# Substitutions in a minibinder against a DUF4178 domain-containing protein

The target was a DUF4178 domain-containing protein, represented by this sequence: MRYKIGDQVKVRRDLVVGRDYNGYTFLSEMEKCRGKILFVFDYIEGGYKLTNAPITWTEEMFETLDVKGLNSLENGMTCELRDGVICKLLENGYGTYFLHKNGILSTDLDEEYYDDLTSRSDSDNDIMKISVSDNPFDFTHGAIIWEREEAVEMTLDEIEEALGYKVKIVGS

The starting minibinder had this sequence: GSVTLVKRKLNQLEPGTEVTAILDVDGVIAPYRALVVEYEDGKYTVAYEKDGVLHLDPDLPDDTEVIVEQ

In silico complex, binder last:
């Protein structure tokens, strides 16, 4: 199985009711899940069971989660910025915004971020973590679906303490 | 303690206050759980919940009445 229990998957938006996807049919009860990010919680022969979703899913029904720019994110996702601020991403036909816990809506963000979700103007605003929550009124993380990987600066002593044995850095 | 529900104008509430808003969504008028949102320095709307997702309402008058716990 490509995905493990606890993995997150994004359901394709282009699924067609009645069409076979790798031995399982996409049914009308499953339509509401198009474009949603859900968790794998169990396996069934050749397929997956997802949280808060009916029936059986196959990997052919999923897309690779590929975060490129704010437009690739779904409305209502929880974002944590580098400075620790947690906000909700909201889109409408006019723009993309962060809603803050204090109820203040940002200005339109469409020109504020690079495709890698770093801020064009202030690294404190770089998006560091993205999650999906079942309670949209909580400004706390749900299941993490994306997290920025950055090198951690450590001294050699700190590395050895974390590893539990001595190391040498060698050139190649 | 009892809970009292009152009507308040949107622009008289603190941003982030949870309210019930009576909204016309796709031609259907219904009550929605929502948050008061302030934008553009002094304009007001709501972010309402439908099917587990927040939506921003772009066109509410700033003085729309909403229902709030007192």
């Amino acid at each position: 199985m490509r995905y493990k229990i606890g993995d997150q998957v994004k359901v394709r938006r282009d699924l067609v009711v009645g069409r076979d996807y790798n031995g399982y049919t996409f049914l009308s009860e499953m339509e509401k899940c198009r474009g949603k990010i859900l968790f794998v919680f169990d396996y069934i022969e050749g397929g997956y069971k997802l949280t808060n979703a009916p029936i059986t899913w196959t990997e052919e029904m999923f897309e690779t989660l590929d975060v490129k720019g704010l437009n690739s994110l779904e409305n209502g996702m929880t974002c944590e910025l580098r400075d620790g601020v947690i906000c909700k991403l909201l889109e409408n036909g006019y723009g993309t915004y962060f809603l803050h816990k204090n109820g203040i809506l940002s200005t339109d963000l469409d020109e504020e971020y690079y495709d890698d979700l770093t801020s064009r103007s202030d690294s404190d605003n770089d998006i560091m973590k993205i999650s999906v929550s079942d309670n949209p009124f909580d400004f706390t993380h749900g299941a993490i679906i994306w997290e920025r990987e950055e090198a951690v600066e450590m001294t050699l002593d700190e590395i050895e303490e974390a590893l539990g044995y001595k190391v040498k850095i060698v050139g190649s | 303690g009892s809970v009292t529900l009152v009507k308040r104008k949107l622009n008289q509430l603190e941003p982030g206050t949870e309210v019930t808003a009576i909204l016309d969504v796709d031609g259907v008028i219904a009550p929605y759980r929502a948050l008061v949102v302030e934008y553009e320095d002094g304009k007001y709307t709501v972010a309402y919940e439908k099917d587990g997702v927040l939506h921003l309402d772009p066109d509410l008058p700033d003085d729309t009445e909403v229902i709030v716990e007192q």

All structures and changes in binding were computed predictions, not laboratory measurements.

## Strand 3 and nearby loops

The predicted outcome of Arg33→Gly + Tyr39→Leu for engagement of the target was a large loss against the starting design, the initial reference. On binder strand 3, Arg33 had rested against target Phe137 and Tyr39 against target Leu105. The variant could not be placed reliably on the target, and the effects of trimming the two side chains could not be separated.

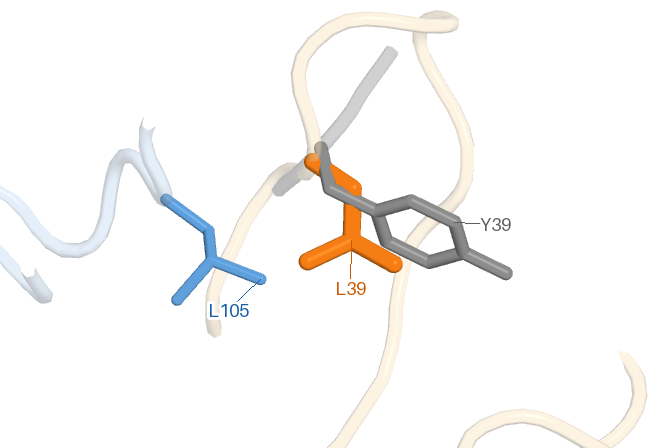
Tyr39→Leu is shown near target Leu105, with the variant overlaid on the reference pose, the old side chain gray, the new one orange and the target blue. The close-ups each come from a single predicted structure, whose polar contacts are dashed; some don't hold up in repeat predictions, and the text doesn't count them.

The likely effect of Ala34→Val + Glu38→Tyr was weaker predicted binding. Valine, like alanine, only grazed target Phe137. Tyr38 retained glutamate's contact with target Ile104 and its backbone hydrogen bonds to Gly103 and Leu105. Binder Pro15, however, lost contact with target Ile104, suggesting that the added bulk disturbed the neighboring fit.

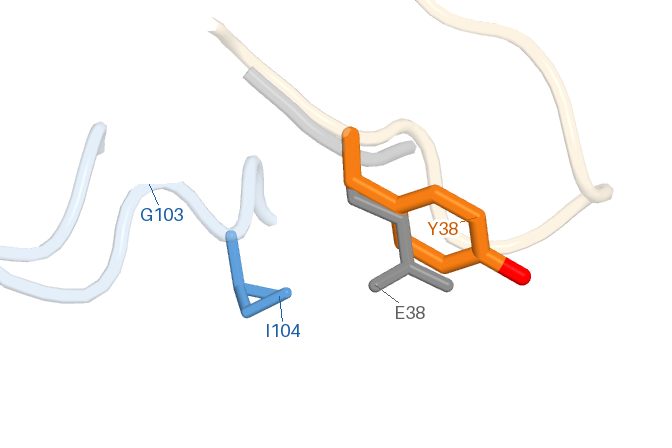
Glu38→Tyr is shown with target Gly103 and Ile104.

For Val37→Tyr + Gly52→Tyr, binding was predicted to be greatly weakened relative to the reference. Val37 had nestled against target Leu99 and Leu105, while the loop residue Gly52 had skimmed target Pro136. No dependable arrangement emerged for the variant. Tyrosine may have been too large for the leucine patch, although either substitution could have been responsible.

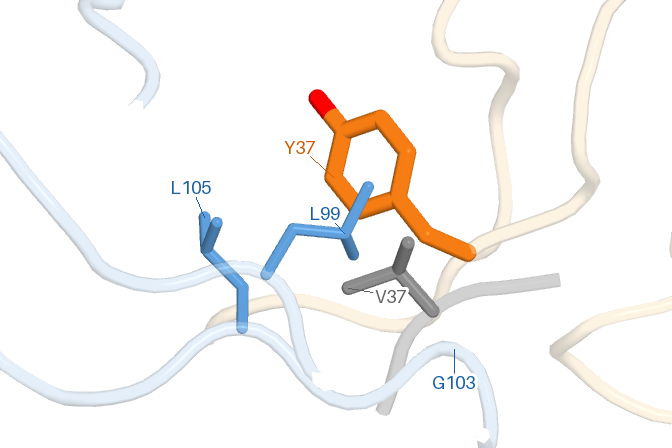
Val37→Tyr is shown with target Leu99, Gly103 and Leu105.

According to the prediction, the Glu38→Arg variant bound about as well as the reference, and it was not retained. Arginine preserved the contact with target Ile104 and the hydrogen bonds to Gly103 and Leu105. These bonds joined backbone to backbone, which probably explained why the side chain's charge could be reversed.

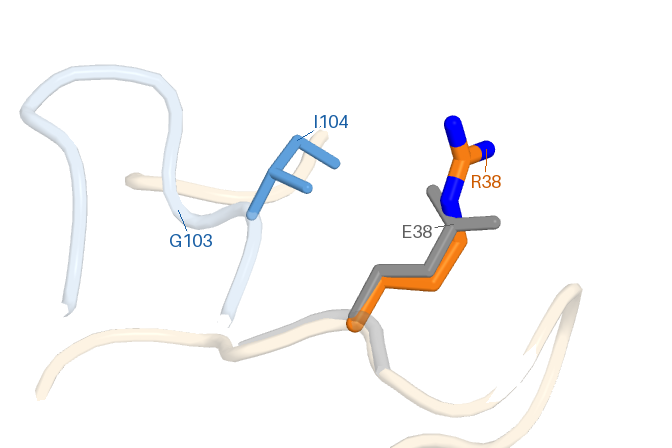
Glu38→Arg is shown with target Gly103 and Ile104.

The computed outcome of Pro15→Tyr + Tyr39→Val was a large loss of engagement. Tyr15 took over proline's loop contacts with target Gly103 and Ile104, and binder Gly16 gained a backbone hydrogen bond to target Asn102. The shorter Val39, however, scarcely reached target Leu105, while binder Leu56 and Pro58 parted from target Tyr97 and Tyr94, respectively. The lost packing may have outweighed the new bond.

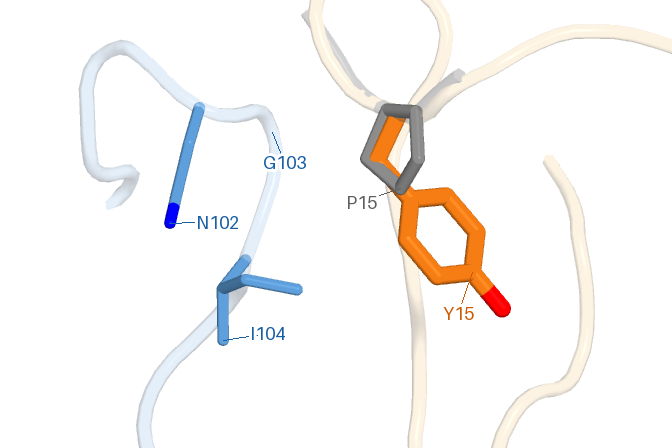
Pro15→Tyr is shown with target Asn102, Gly103 and Ile104.

## Strands 3 to 5 and their surroundings

The expected effect of Glu38→Arg + Val53→Glu was stronger binding, and this variant became the reference. Position 38 kept its contacts. On strand 5, Val53 had simply leaned against target Asn75, whereas Glu53 formed a hydrogen bond with it. Since Arg38 alone had been neutral, the gain probably came from giving the asparagine a polar partner.

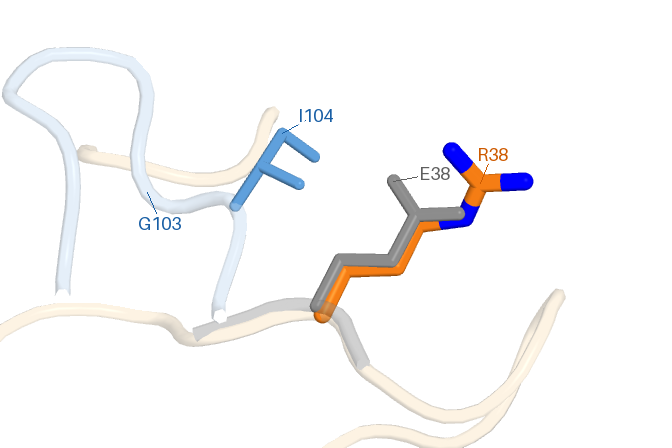
Glu38→Arg is shown beside target Gly103 and Ile104.

For Tyr39→Asp + Glu49→Gly, modelled binding was weakened relative to the new reference. Asp39 still met target Leu105, but on strand 4, Glu49's contacts with target Pro136 and Phe137 dwindled to a glancing one with Phe137. Binder Leu56 also lost target Tyr97. Binder Glu40 gained a backbone hydrogen bond to target Leu105 and a contact with Ser106, apparently too little to compensate.

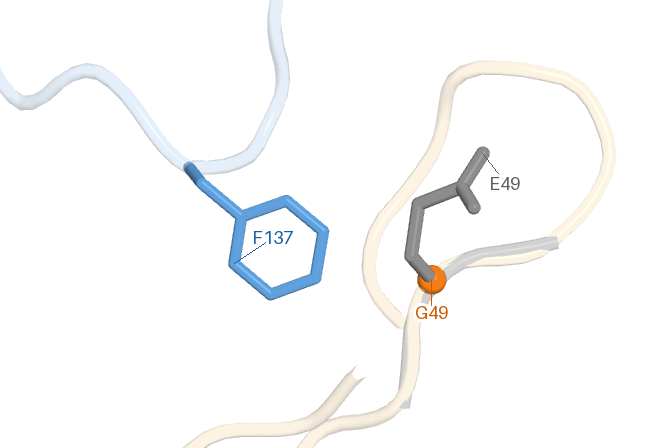
Glu49→Gly is shown near target Phe137, with the reference binder overlaid on the variant's pose.

According to the prediction, the Pro15→Tyr + Glu49→Tyr variant bound far worse than the reference. Position 15 kept target Gly103 but lost Ile104, and position 49 kept target Pro136 but lost Phe137. Binder Arg38 gave up its backbone bond to target Leu105, and Leu56 its contact with target Tyr97. Meanwhile, binder Gly16 bonded to the backbone of target Asn102, and binder Leu35 and Leu54 reached target Leu99 and Leu90, respectively. Together, the rings seemed to shift the binder into a poorer fit.

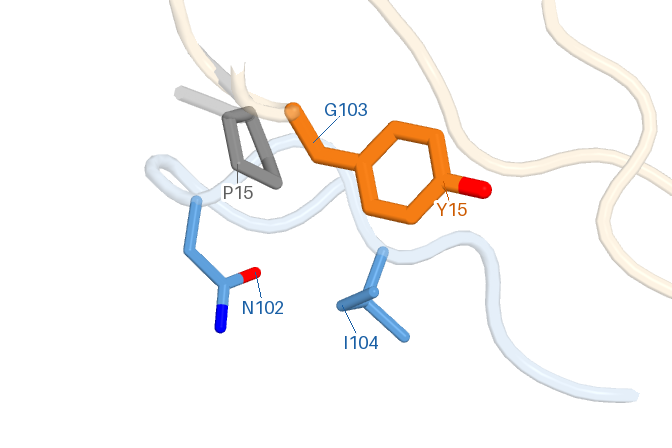
Pro15→Tyr is shown beside target Asn102, Gly103 and Ile104.

The predicted outcome of Lys50→Tyr for engagement was essentially no change, and the reference stood. Neither residue at this strand 4 position made lasting contact with the target, consistent with a site outside the interface.

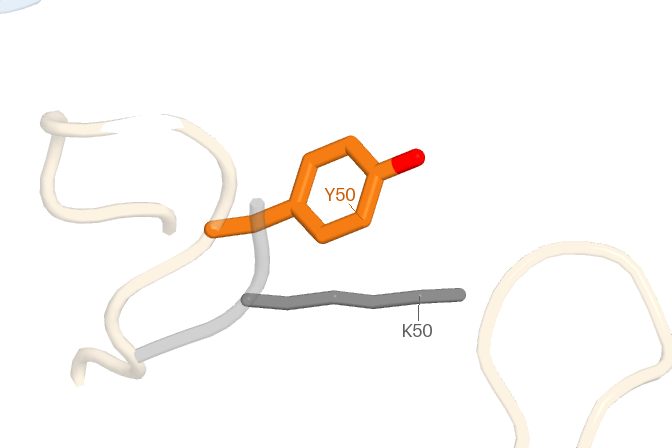
Lys50→Tyr is shown with no target residue close enough to draw.

The likely effect of Lys43→Thr was stronger binding in the model, and the substitution was carried forward. Neither side chain on strand 4 engaged the target consistently. Nevertheless, binder Tyr39 gained a hydrogen bond to target Asn92 and a contact with Tyr97, and binder Glu40 reached target Thr107. The benefit therefore appeared indirect: threonine favors β-strands and may have helped position the neighboring segment.

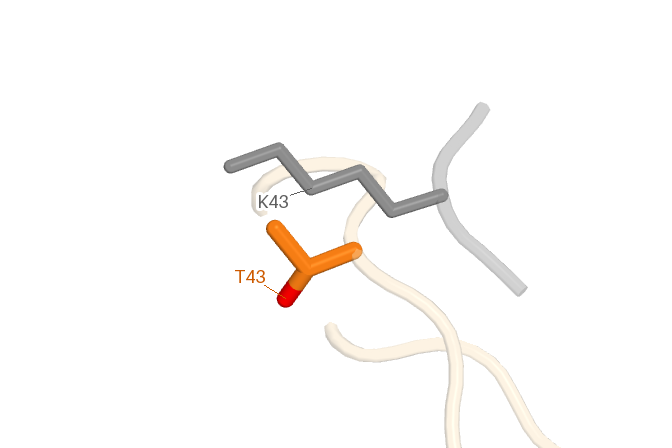
Lys43→Thr is shown with no target residue near enough to appear.

For Lys50→Tyr + Gly52→Leu, predicted binding was improved, and both substitutions entered the reference. Tyr50 again had no stable target partner. Leu52 lightly brushed target Ser133, Asp134 and Pro136, where glycine had approached only Pro136. Binder Glu49 also picked up contact with target Pro136, and binder Leu54 with target Leu90. The earlier neutrality of Tyr50 pointed to Leu52, perhaps acting through the shape of its loop, though it was never tested alone.

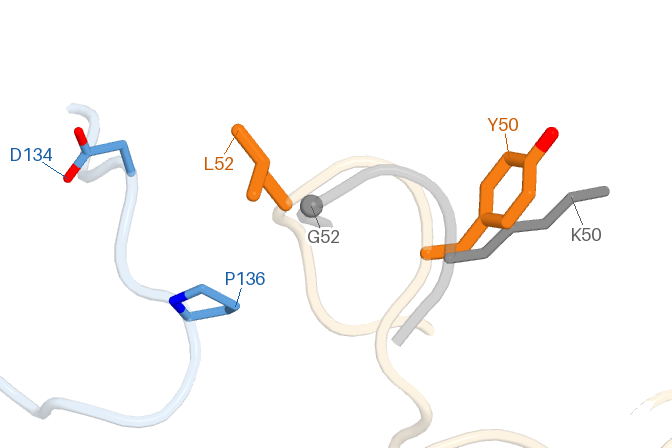
Lys50→Tyr + Gly52→Leu is shown with target Asp134 and Pro136.

## The hydrophobic contacts and their polar rim

According to the prediction, the Pro15→Arg variant bound far worse than the reference. Proline had fitted against target Gly103 and Ile104, and with arginine the binder had no reliable placement. This single substitution isolated the importance of position 15. As both Tyr15 variants had also fared badly, the site plausibly favored a compact, rigid residue.

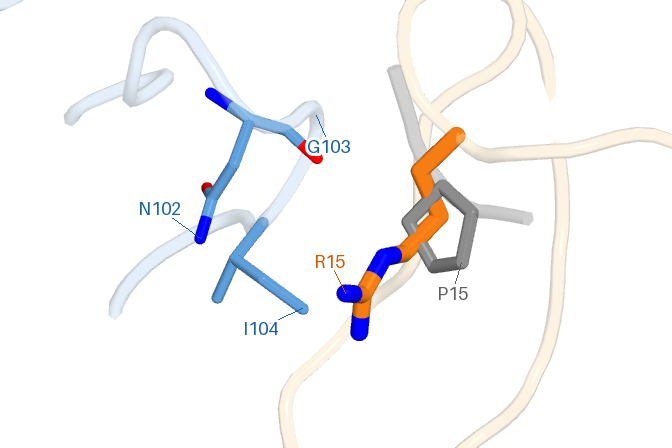
Pro15→Arg is shown with target Asn102, Gly103 and Ile104.

The modelled outcome of Val37→Tyr + Leu52→Tyr was a large loss of engagement. Val37 had sat against target Leu99 and Leu105, and Leu52 at the fringe of target Ser133, Asp134 and Pro136. As before, this pair of tyrosines left the complex uncertain, so the intervening gains had not made it tolerable. Their separate effects remained unknown.

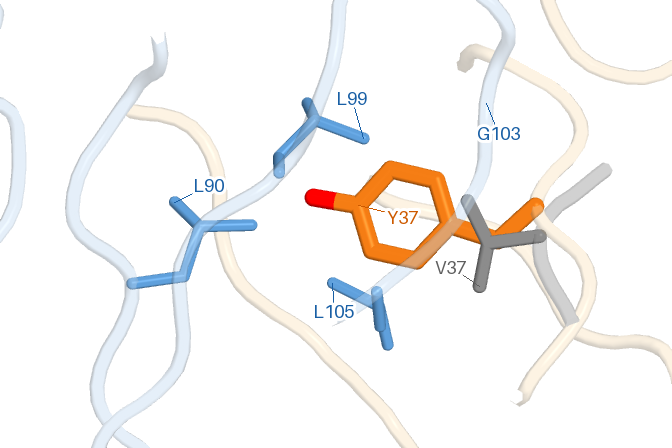
Val37→Tyr is shown with target Leu90, Leu99, Gly103 and Leu105.

The expected effect of Glu49→Pro + Glu53→Trp was much weaker binding. Pro49 retained target Phe137 but not Pro136. Trp53 exchanged the hydrogen bond to target Asn75 for contacts with Gly76 and Val132, and binder Leu56 reached target Glu91. The missing bond could have mattered, as could distortion of strand 4 by proline, which lacks a backbone amide hydrogen.

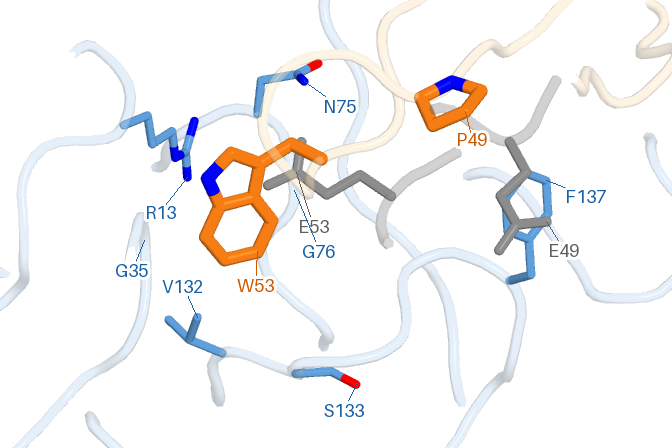
Glu49→Pro + Glu53→Trp is shown with target residues including Asn75, Gly76, Val132 and Phe137.

For Arg33→Tyr + Tyr39→Trp, computed binding was greatly weakened relative to the reference. Arg33 had lain against target Phe137, while Tyr39 had contacted target Tyr97 and Leu105 and hydrogen-bonded to Asn92. The variant's position was too uncertain to assign new contacts. Tryptophan is larger than tyrosine and lacks its hydroxyl, a possible mismatch, but the change at position 33 may have mattered as much.

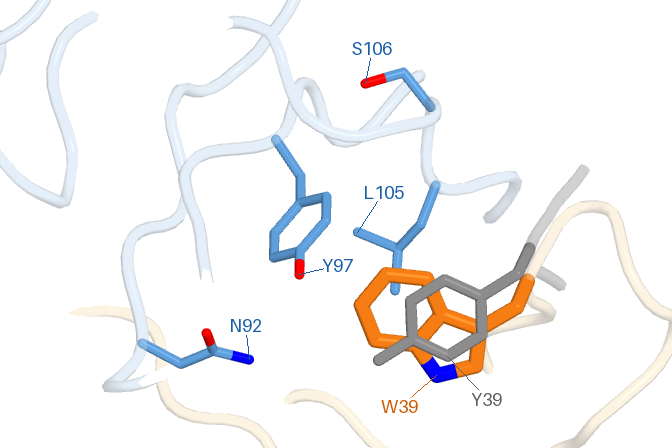
Tyr39→Trp is shown with target Asn92, Tyr97, Leu105 and Ser106.

According to the prediction, the Lys7→Leu + His55→Gln variant bound much like the reference, and it was not retained. Position 7, on strand 1, had no persistent target contact with either residue, and position 55, on strand 5, only grazed target Asn75 in both cases. Binder Glu40 lost its contact with target Ser106 at no evident cost.

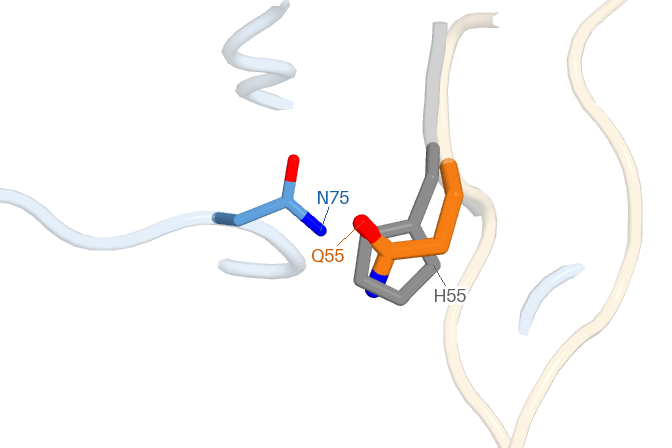
His55→Gln is shown with target Asn75.

## The interface as a whole

The best design carried Glu38→Arg + Lys43→Thr + Lys50→Tyr + Gly52→Leu + Val53→Glu and was predicted to bind far better than the starting design.

Its sequence was: GSVTLVKRKLNQLEPGTEVTAILDVDGVIAPYRALVVRYEDGTYTVAYEYDLELHLDPDLPDDTEVIVEQ

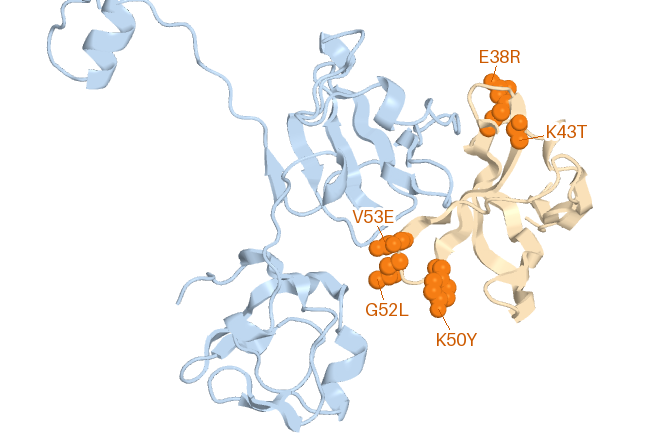
The final complex is shown with the target in pale blue, the binder in pale orange and the substituted side chains as orange spheres.

The predictions favored a binder whose strand 3 paired, through the backbone of position 38, with target Gly103 and Leu105; glutamate and arginine both served there. Around this pairing, they favored compact Pro15 against target Ile104, small hydrophobic Val37 against target Leu99 and Leu105, and Tyr39, which combined aromatic packing with a hydrogen bond to target Asn92. Binder Arg33, Leu35, Glu49 and Leu54 supplied long or hydrophobic side chains around target Phe137. Binder Leu56 covered target Leu90, Tyr97 and Leu105, binder Pro58 met target Tyr94, and binder Asp51 formed a salt bridge with target Lys36. Positions 35, 51, 54, 56 and 58 were never varied, so their roles rested on contacts alone.

The predicted gains came from the margins, with a hydrogen-bonding glutamate at 53 facing target Asn75, a strand-favoring threonine at 43 and probably a leucine at 52. The clearest substitution to avoid was Pro15→Arg. The predictions also disfavored every variant that replaced binder Arg33, Val37, Tyr39 or Glu49 or put tyrosine at 15, although those substitutions were tested only in pairs. No variant that introduced a large aromatic side chain at an established contact improved predicted binding.